Side-chain changes in a nanobody against a FeoA family protein

Target, a FeoA family protein from Massilicoli timonensis: MRADELASGACAKIAKIDVPAKLHDHFFHQGIYAGAKICFLRCAPLHDPLLFEIEGIFFAIRRKDAHQILLKE

Starting nanobody (VHH): QVQLQESGGGLVQPGGSLRLSCAASGDISNILLAGWYRQSPGKQRELVATIVVDPGNGHVYSVKGRFTISRENAKNAWYLQMNSLKPEDTGVYYCHASLSGSRSSWGQGTQVTVSS

This is the structural model for those sequences.
């Protein structure tokens, strides 16, 4: 399951970020990393971007980018 | 890259008001969400307010009714209006931007002190 597939108000743990390994440090320093709890809050009125909370920080992530975030079941 | 700089912090008496400013520079067209966080000594950083900067619509969310986030029409500045300040509001206030490509940026922080 990927982050763009979460139901509103649902939370999961991030399994991995499906991007080249060279980008993983950038995501980690941004606060998006394997093992972090991610919750889908809502979408913007035009259904994109999606609003998430990751370990207390709010992110707006476009659906195509949220699809790169793999979740643990 | 986007660089953020806060201003407007300072010392204020209980019941007073302050307006914080966050100025963005660089590739500001990539900003999707803007917000304010605060950190008091010995506590974890907490959300204060956010605003969606998606073209056409800006949804505002504020954790406290005494605080209002707003932005200019161009995505280069946003503000936190803080009213009826209490000593509990003392802390370092950081602006934050969420960017396209699942990236983010933080300002350096501005000190707010509410004391008699």
């Amino acid at each position: 399951m990927r982050a763009d597939e979460l139901a509103s108000g649902a939370c999961a743990k991030i399994a991995k970020i499906d991007v080249p390994a060279k980008l993983h440090d950038h995501f980690f320093h941004q606060g998006i990393y394997a093992g972090a709890k991610i919750c889908f809050l809502r979408c913007a009125p035009l259904h994109d971007p999606l609003l998430f909370e990751i370990e207390g920080i709010f992110f707006a992530i476009r659906r195509k980018d949220a699809h790169q975030i793999l979740l643990k079941e | 890259q986007v660089q953020l700089q806060e201003s407007g912090g300072g010392l204020v008496q209980p019941g007073g008001s302050l307006r914080l400013s966050c100025a963005a520079s660089g590739d500001i067209s990539n900003i999707l969400l803007a917000g304010w966080y605060r950190q008091s000594p010995g506590k974890q950083r907490e959300l204060v307010a956010t605003i969606v900067v998606d073209p056409g619509n800006g949804h505002v969310y504020s954790v406290k009714g005494r605080f209002t986030i707003s932005r200019e029409n161009a995505k280069n500045a946003w503000y936190l209006q803080m009213n009826s300040l209490k000593p509990e509001d003392t802390g370092v206030y950081y602006c934050h931007a969420s960017l396209s490509g699942s990236r983010s940026s933080w300002g350096q922080g501005t000190q707010v002190t509410v004391s008699s």

The site centres on the target's hydrophobic strand I57 to I61, flanked by helix residues H26, F27 and Q30, the A44 to P49 loop, and charged R62 and D65. Numbering is sequential along each chain, not an antibody scheme. All structures and outcomes come from comparing computed models of the interface, and none is measured. Each candidate is built on the template, the best design so far.

The first candidate is L33->T, at a CDR1 leucine lying against target F58 and F59. It is predicted to be severely damaging. No reliable pose emerges, probably because the shorter, more polar threonine covers these rings poorly.

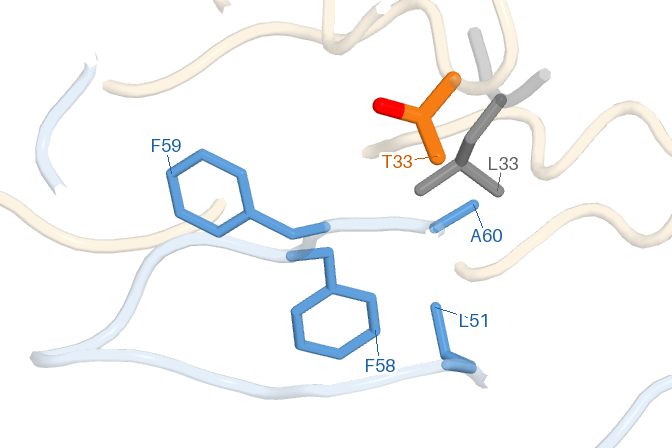
L33->T, with the old side chain gray, the new one orange, and target L51, F58, F59 and A60 blue. Throughout, dashed lines are the polar contacts of just the one model drawn; the text follows the consensus of the predictions, so the two can differ.

L33->F + L99->W + S104->T alters that leucine and two CDR3 residues: L99 grazes target A60, and S104 hydrogen-bonds to target Q30. The set is predicted to be highly damaging. The binder has no dependable placement, perhaps because the bulky rings crowd the strand.

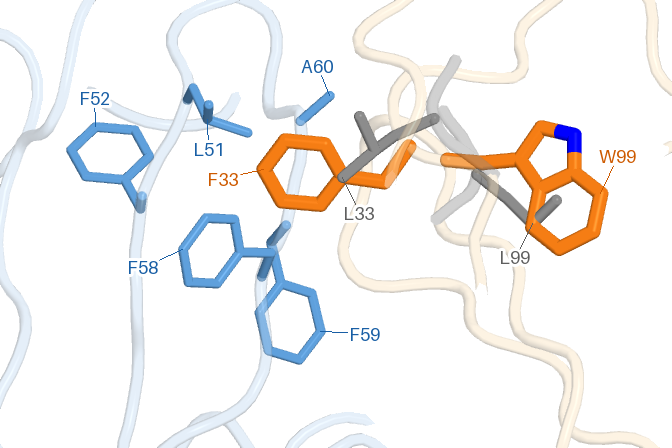
L33->F and L99->W, laid onto the template's pose, near target F58, F59 and A60.

In P55->I + H59->G + S104->I, the old residues respectively brush target L46, rest on P45 and bond to Q30. This is predicted to be damaging. I104 keeps its backbone bond and meets target I57 and F59, but G59 makes no lasting contact and CDR3 loses contacts with target F27 and D65, which may outweigh the gain.

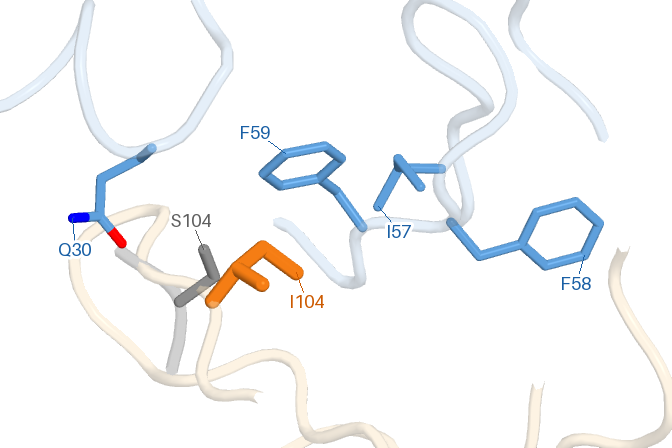
S104->I with target Q30, I57, F58 and F59.

S104->K replaces only the serine bonded to target Q30. Predicted to be severely damaging, it leaves no credible pose. A positive charge may sit badly beside the hydrophobic strand.

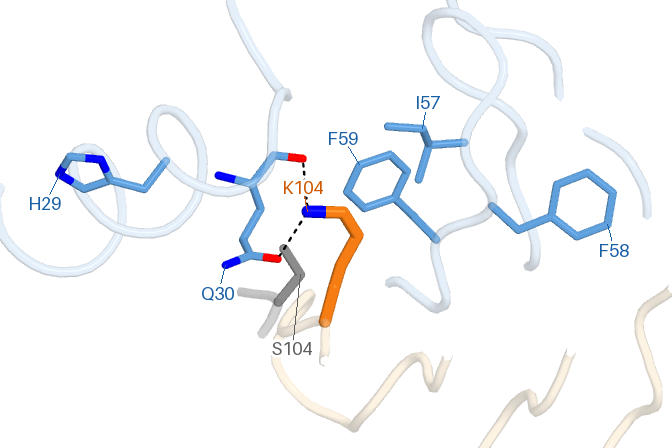
S104->K with target H29, Q30, I57 and F59.

L32->H + S98->I + S104->P changes that serine again, along with L32, which contacts target P49, A60 and R62, and S98, which lies on target F59 and bonds to the A60 backbone. The combination is predicted to be very damaging, and its placement is uncertain. Lost hydrogen bonds and a more polar position 32 could both contribute.

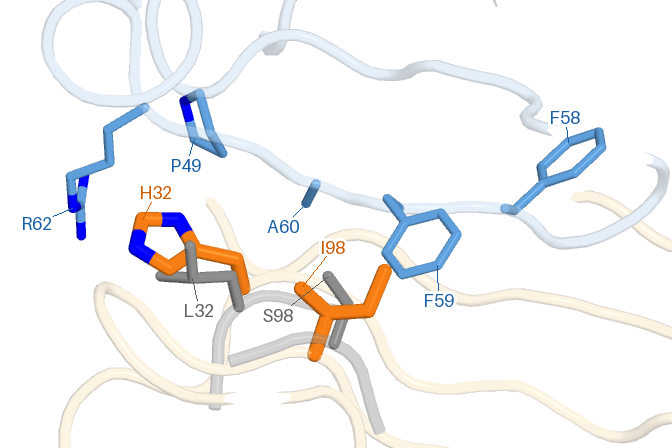
S98->I and L32->H, laid onto the template's pose, near target P49, F59, A60 and R62.

V52->L lengthens a CDR2 residue with no consistent target contact. It is predicted to be advantageous and enters the template. L52 reaches target A44, while binder N57 gains packing with target A44 and L46 and a bond to the L46 backbone. The extra reach seems to settle CDR2 against this loop.

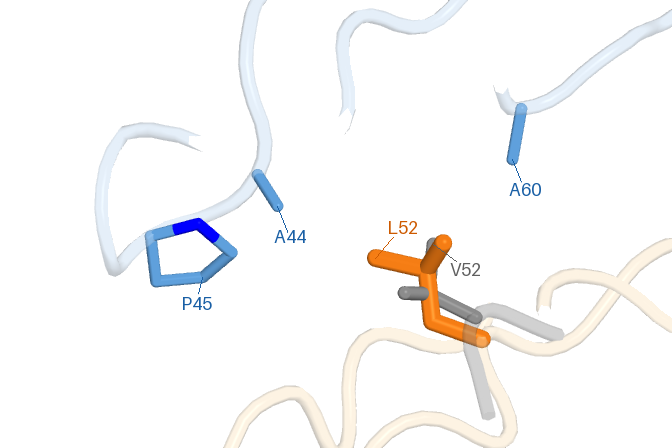
V52->L with target A44, P45 and A60.

G101->S + R103->G + S104->D acts on CDR3. The G101 backbone bonds to target D65, R103 skims target H26 and Q30, and S104 engages target Q30 and F59. The result is predicted to be highly damaging, with no trustworthy pose. Charge beside target F59 or altered loop flexibility may be responsible.

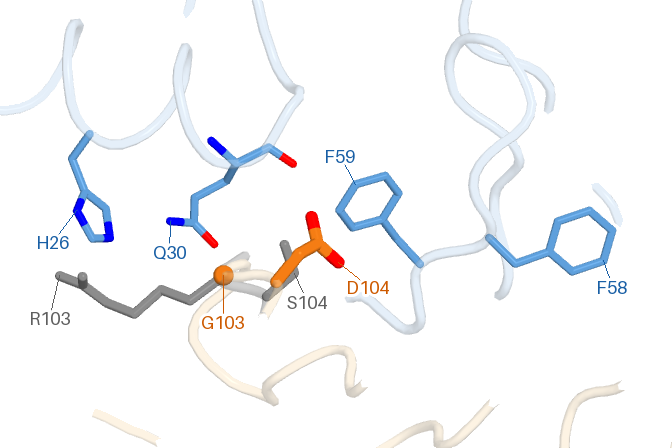
S104->D and R103->G, laid onto the template's pose, near target H26, Q30 and F59.

L52->I + S98->M + R103->H replaces the leucine on target A44, the serine on target F59 and A60, and the arginine near target H26 and Q30. It is predicted to be severely damaging. The complex is unresolved; methionine may need more room than the serine leaves, though no change is isolated.

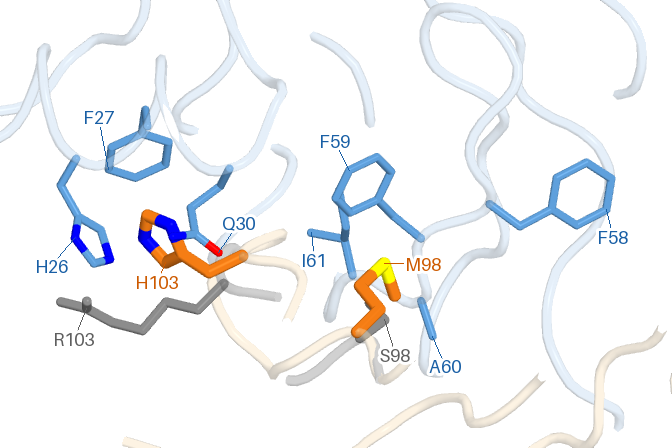
S98->M and R103->H, laid onto the template's pose, near target H26, Q30, F59 and A60.

S98->R + S102->G + S104->K removes serines that together touch target F27, Q30, F59 and A60. This is predicted to be very damaging, and no firm pose results. Lysine at 104 has a similar effect alone, so little can be inferred about the other changes.

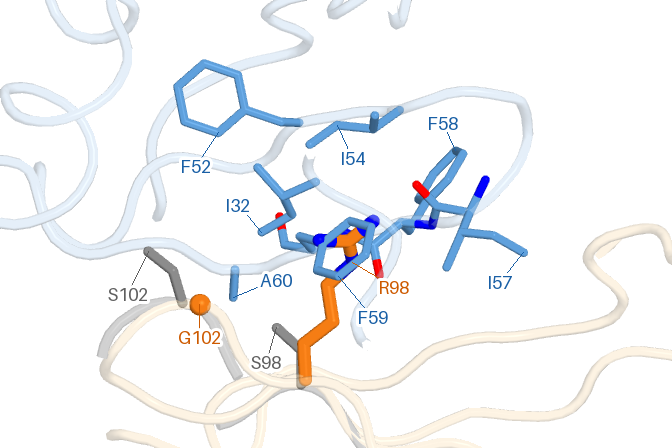
S98->R and S102->G, laid onto the template's pose, near target I32, F59 and A60.

T50->D changes a CDR2 threonine resting on target F58. The swap is predicted to be strongly damaging. The binder cannot be placed reliably, plausibly because burying a carboxylate against a phenyl ring is costly.

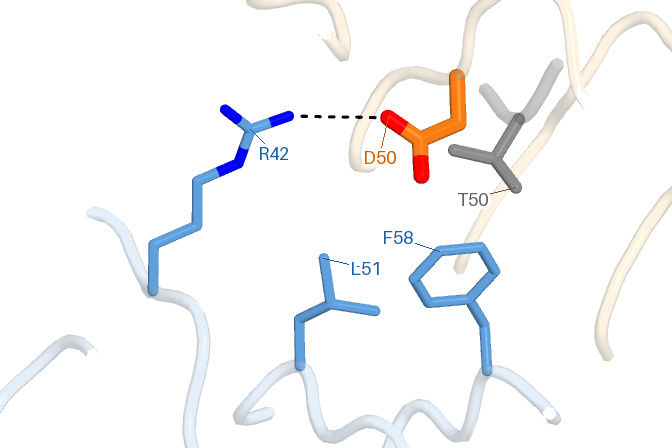
T50->D with target R42, L51 and F58.

S100->E replaces a CDR3 serine in marginal contact with target D65. It is predicted to be advantageous and is carried forward. E100 forms a salt bridge with target R62. That apparently outweighs the like charge of nearby D65 and the loss of CDR1 packing on target A60 and R62.

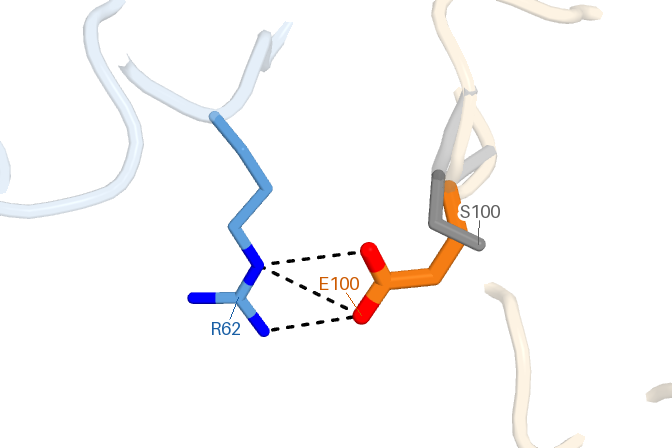
S100->E with target R62.

T50->S trims a methyl group from the residue on target F58. The change is predicted to be tolerated, essentially neutral, and the template keeps threonine. S50 only grazes the ring, while binder H59 gains a possibly compensating hydrogen bond to target R42.

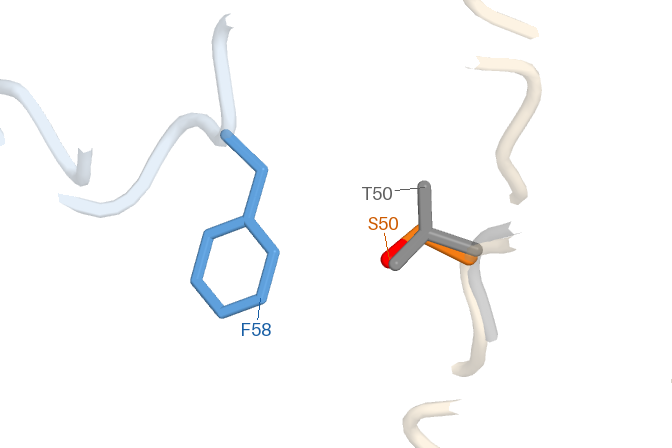
T50->S with target F58.

L33->I + S98->H + S102->Y changes the leucine on target L51, F58 and F59, the serine bonded to target A60, and the serine on target F27. Together they are predicted to be highly damaging. Y102 reaches target L23, I61, R62 and D65, but the pose shifts. Binder D54 and E100 lose salt bridges to target R62, and S104 loses its backbone bond to target Q30, likely costing more than the new contacts return.

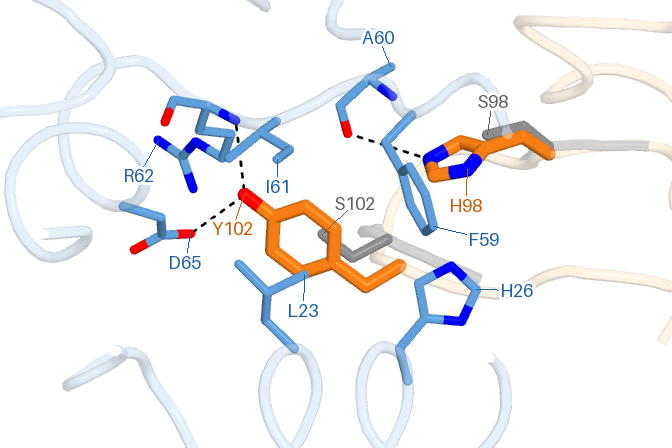
S102->Y and S98->H, with the template laid onto the new pose, near target L23, F59, R62 and D65.

L52->R + S98->F + L99->V alters the contact with target A44, the serine against target F59 and A60, and a light touch on A60. The candidate is predicted to be severely damaging. No convincing pose forms, perhaps because phenylalanine crowds the strand or arginine suits the nonpolar A44 poorly.

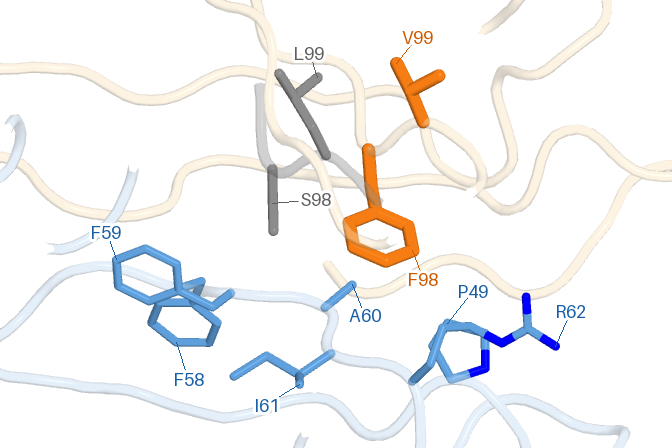
S98->F and L99->V with target P49, F59, A60 and R62.

S104->Q extends the serine that lies on target F59 and bonds through its backbone to target Q30. Predicted to be advantageous, it joins the template. Q104 keeps both contacts and adds a bond to the Q30 backbone, although binder S102 loosens from target F27. Since lysine is also long, the neutral amide seems to be what suits this spot.

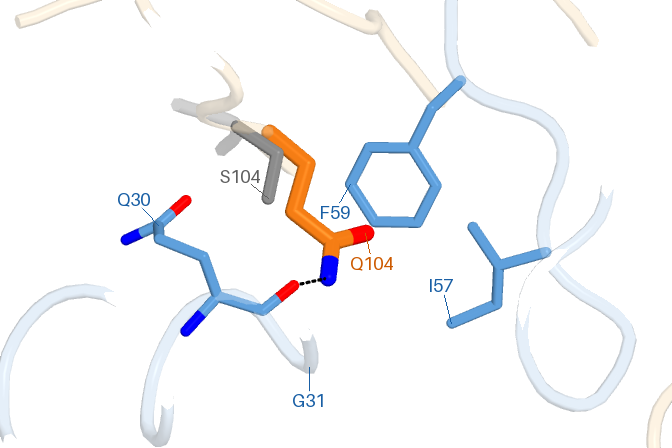
S104->Q with target Q30, G31, I57 and F59.

V53->I + D54->E + P55->G reworks CDR2, where V53 has no stable contact, D54 now only skims target P49 and R62, and P55 brushes target L46. The set is predicted to be advantageous and is kept whole. E54 forms a salt bridge with target R62, G55 bonds backbone to backbone with target L46, and I53 stays out of contact. Longer reach and a freed backbone NH are plausible reasons, but their shares cannot be separated.

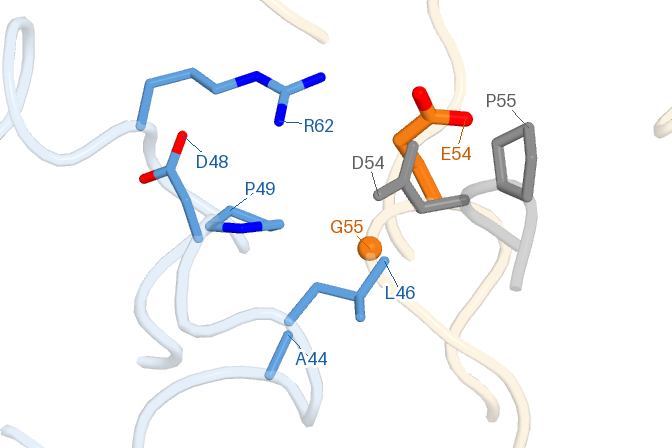
P55->G and D54->E, with the template laid onto the new pose, near target L46, P49 and R62.

In L52->N + G56->A + R103->N, the old residues respectively cover target A44, graze L46, and lie along H26 and Q30. This is predicted to be damaging. N103 bonds to target H26, but N52 gives up target A44, G55 loses its bond to target L46, and Y61 leaves target F58. A loosened CDR2 may explain the decline.

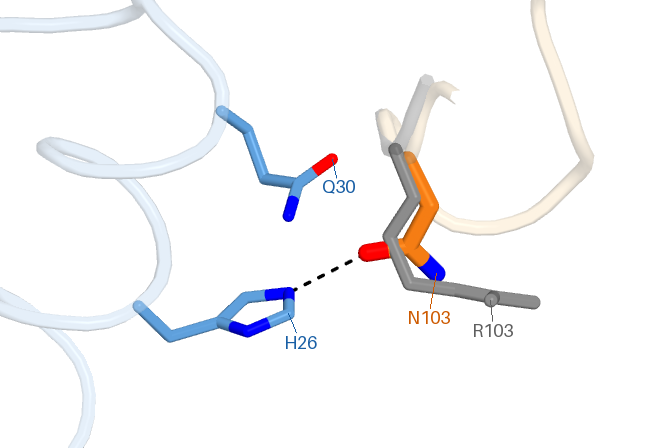
R103->N with target H26 and Q30.

S102->N enlarges a serine loosely surrounded by target F27, Q30, I32, F59, I61 and D65. The change is predicted to be damaging. N102 fits against target F27, I32 and D65, while the distant bond from G55 to target L46 disappears. The local contacts do not explain the outcome.

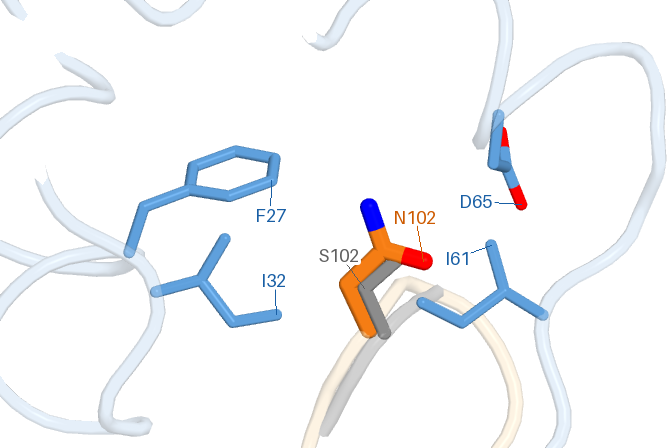
S102->N with target F27, I32, I61 and D65.

The best design carries V52->L + V53->I + D54->E + P55->G + S100->E + S104->Q. Its interface is modelled with confidence and is predicted to be far better than the starting one.

Final sequence: QVQLQESGGGLVQPGGSLRLSCAASGDISNILLAGWYRQSPGKQRELVATILIEGGNGHVYSVKGRFTISRENAKNAWYLQMNSLKPEDTGVYYCHASLEGSRQSWGQGTQVTVSS

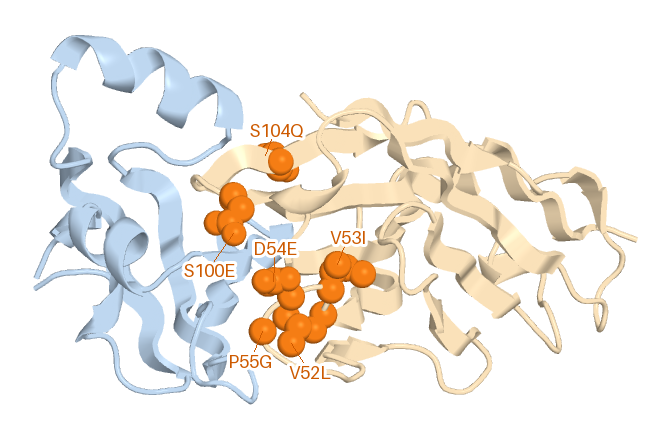
The final complex, with the target pale blue, the binder pale orange and the changed side chains as orange spheres.

The predictions favor a binder that covers the target's I57 to A60 stretch with nonpolar and aromatic side chains: L32, L33, Y37, L47, Y61 and W106. Binder Y37 and S98 also hydrogen-bond to that strand's backbone, and position 50 suits a small, uncharged residue. Around this core, they favor leucine at 52 against target A44, glutamates at 54 and 100 for target R62, glycine at 55 for the target L46 backbone, and glutamine at 104 for target Q30. Support for 54 and 55 comes only from a combined change.

They disfavor charge at binder positions 50 and 104, threonine at 33 and asparagine at 102. Larger residues at 98 also look risky, although they appear only alongside other changes. Extra packing is best avoided when the model shows it displacing existing salt bridges or backbone hydrogen bonds.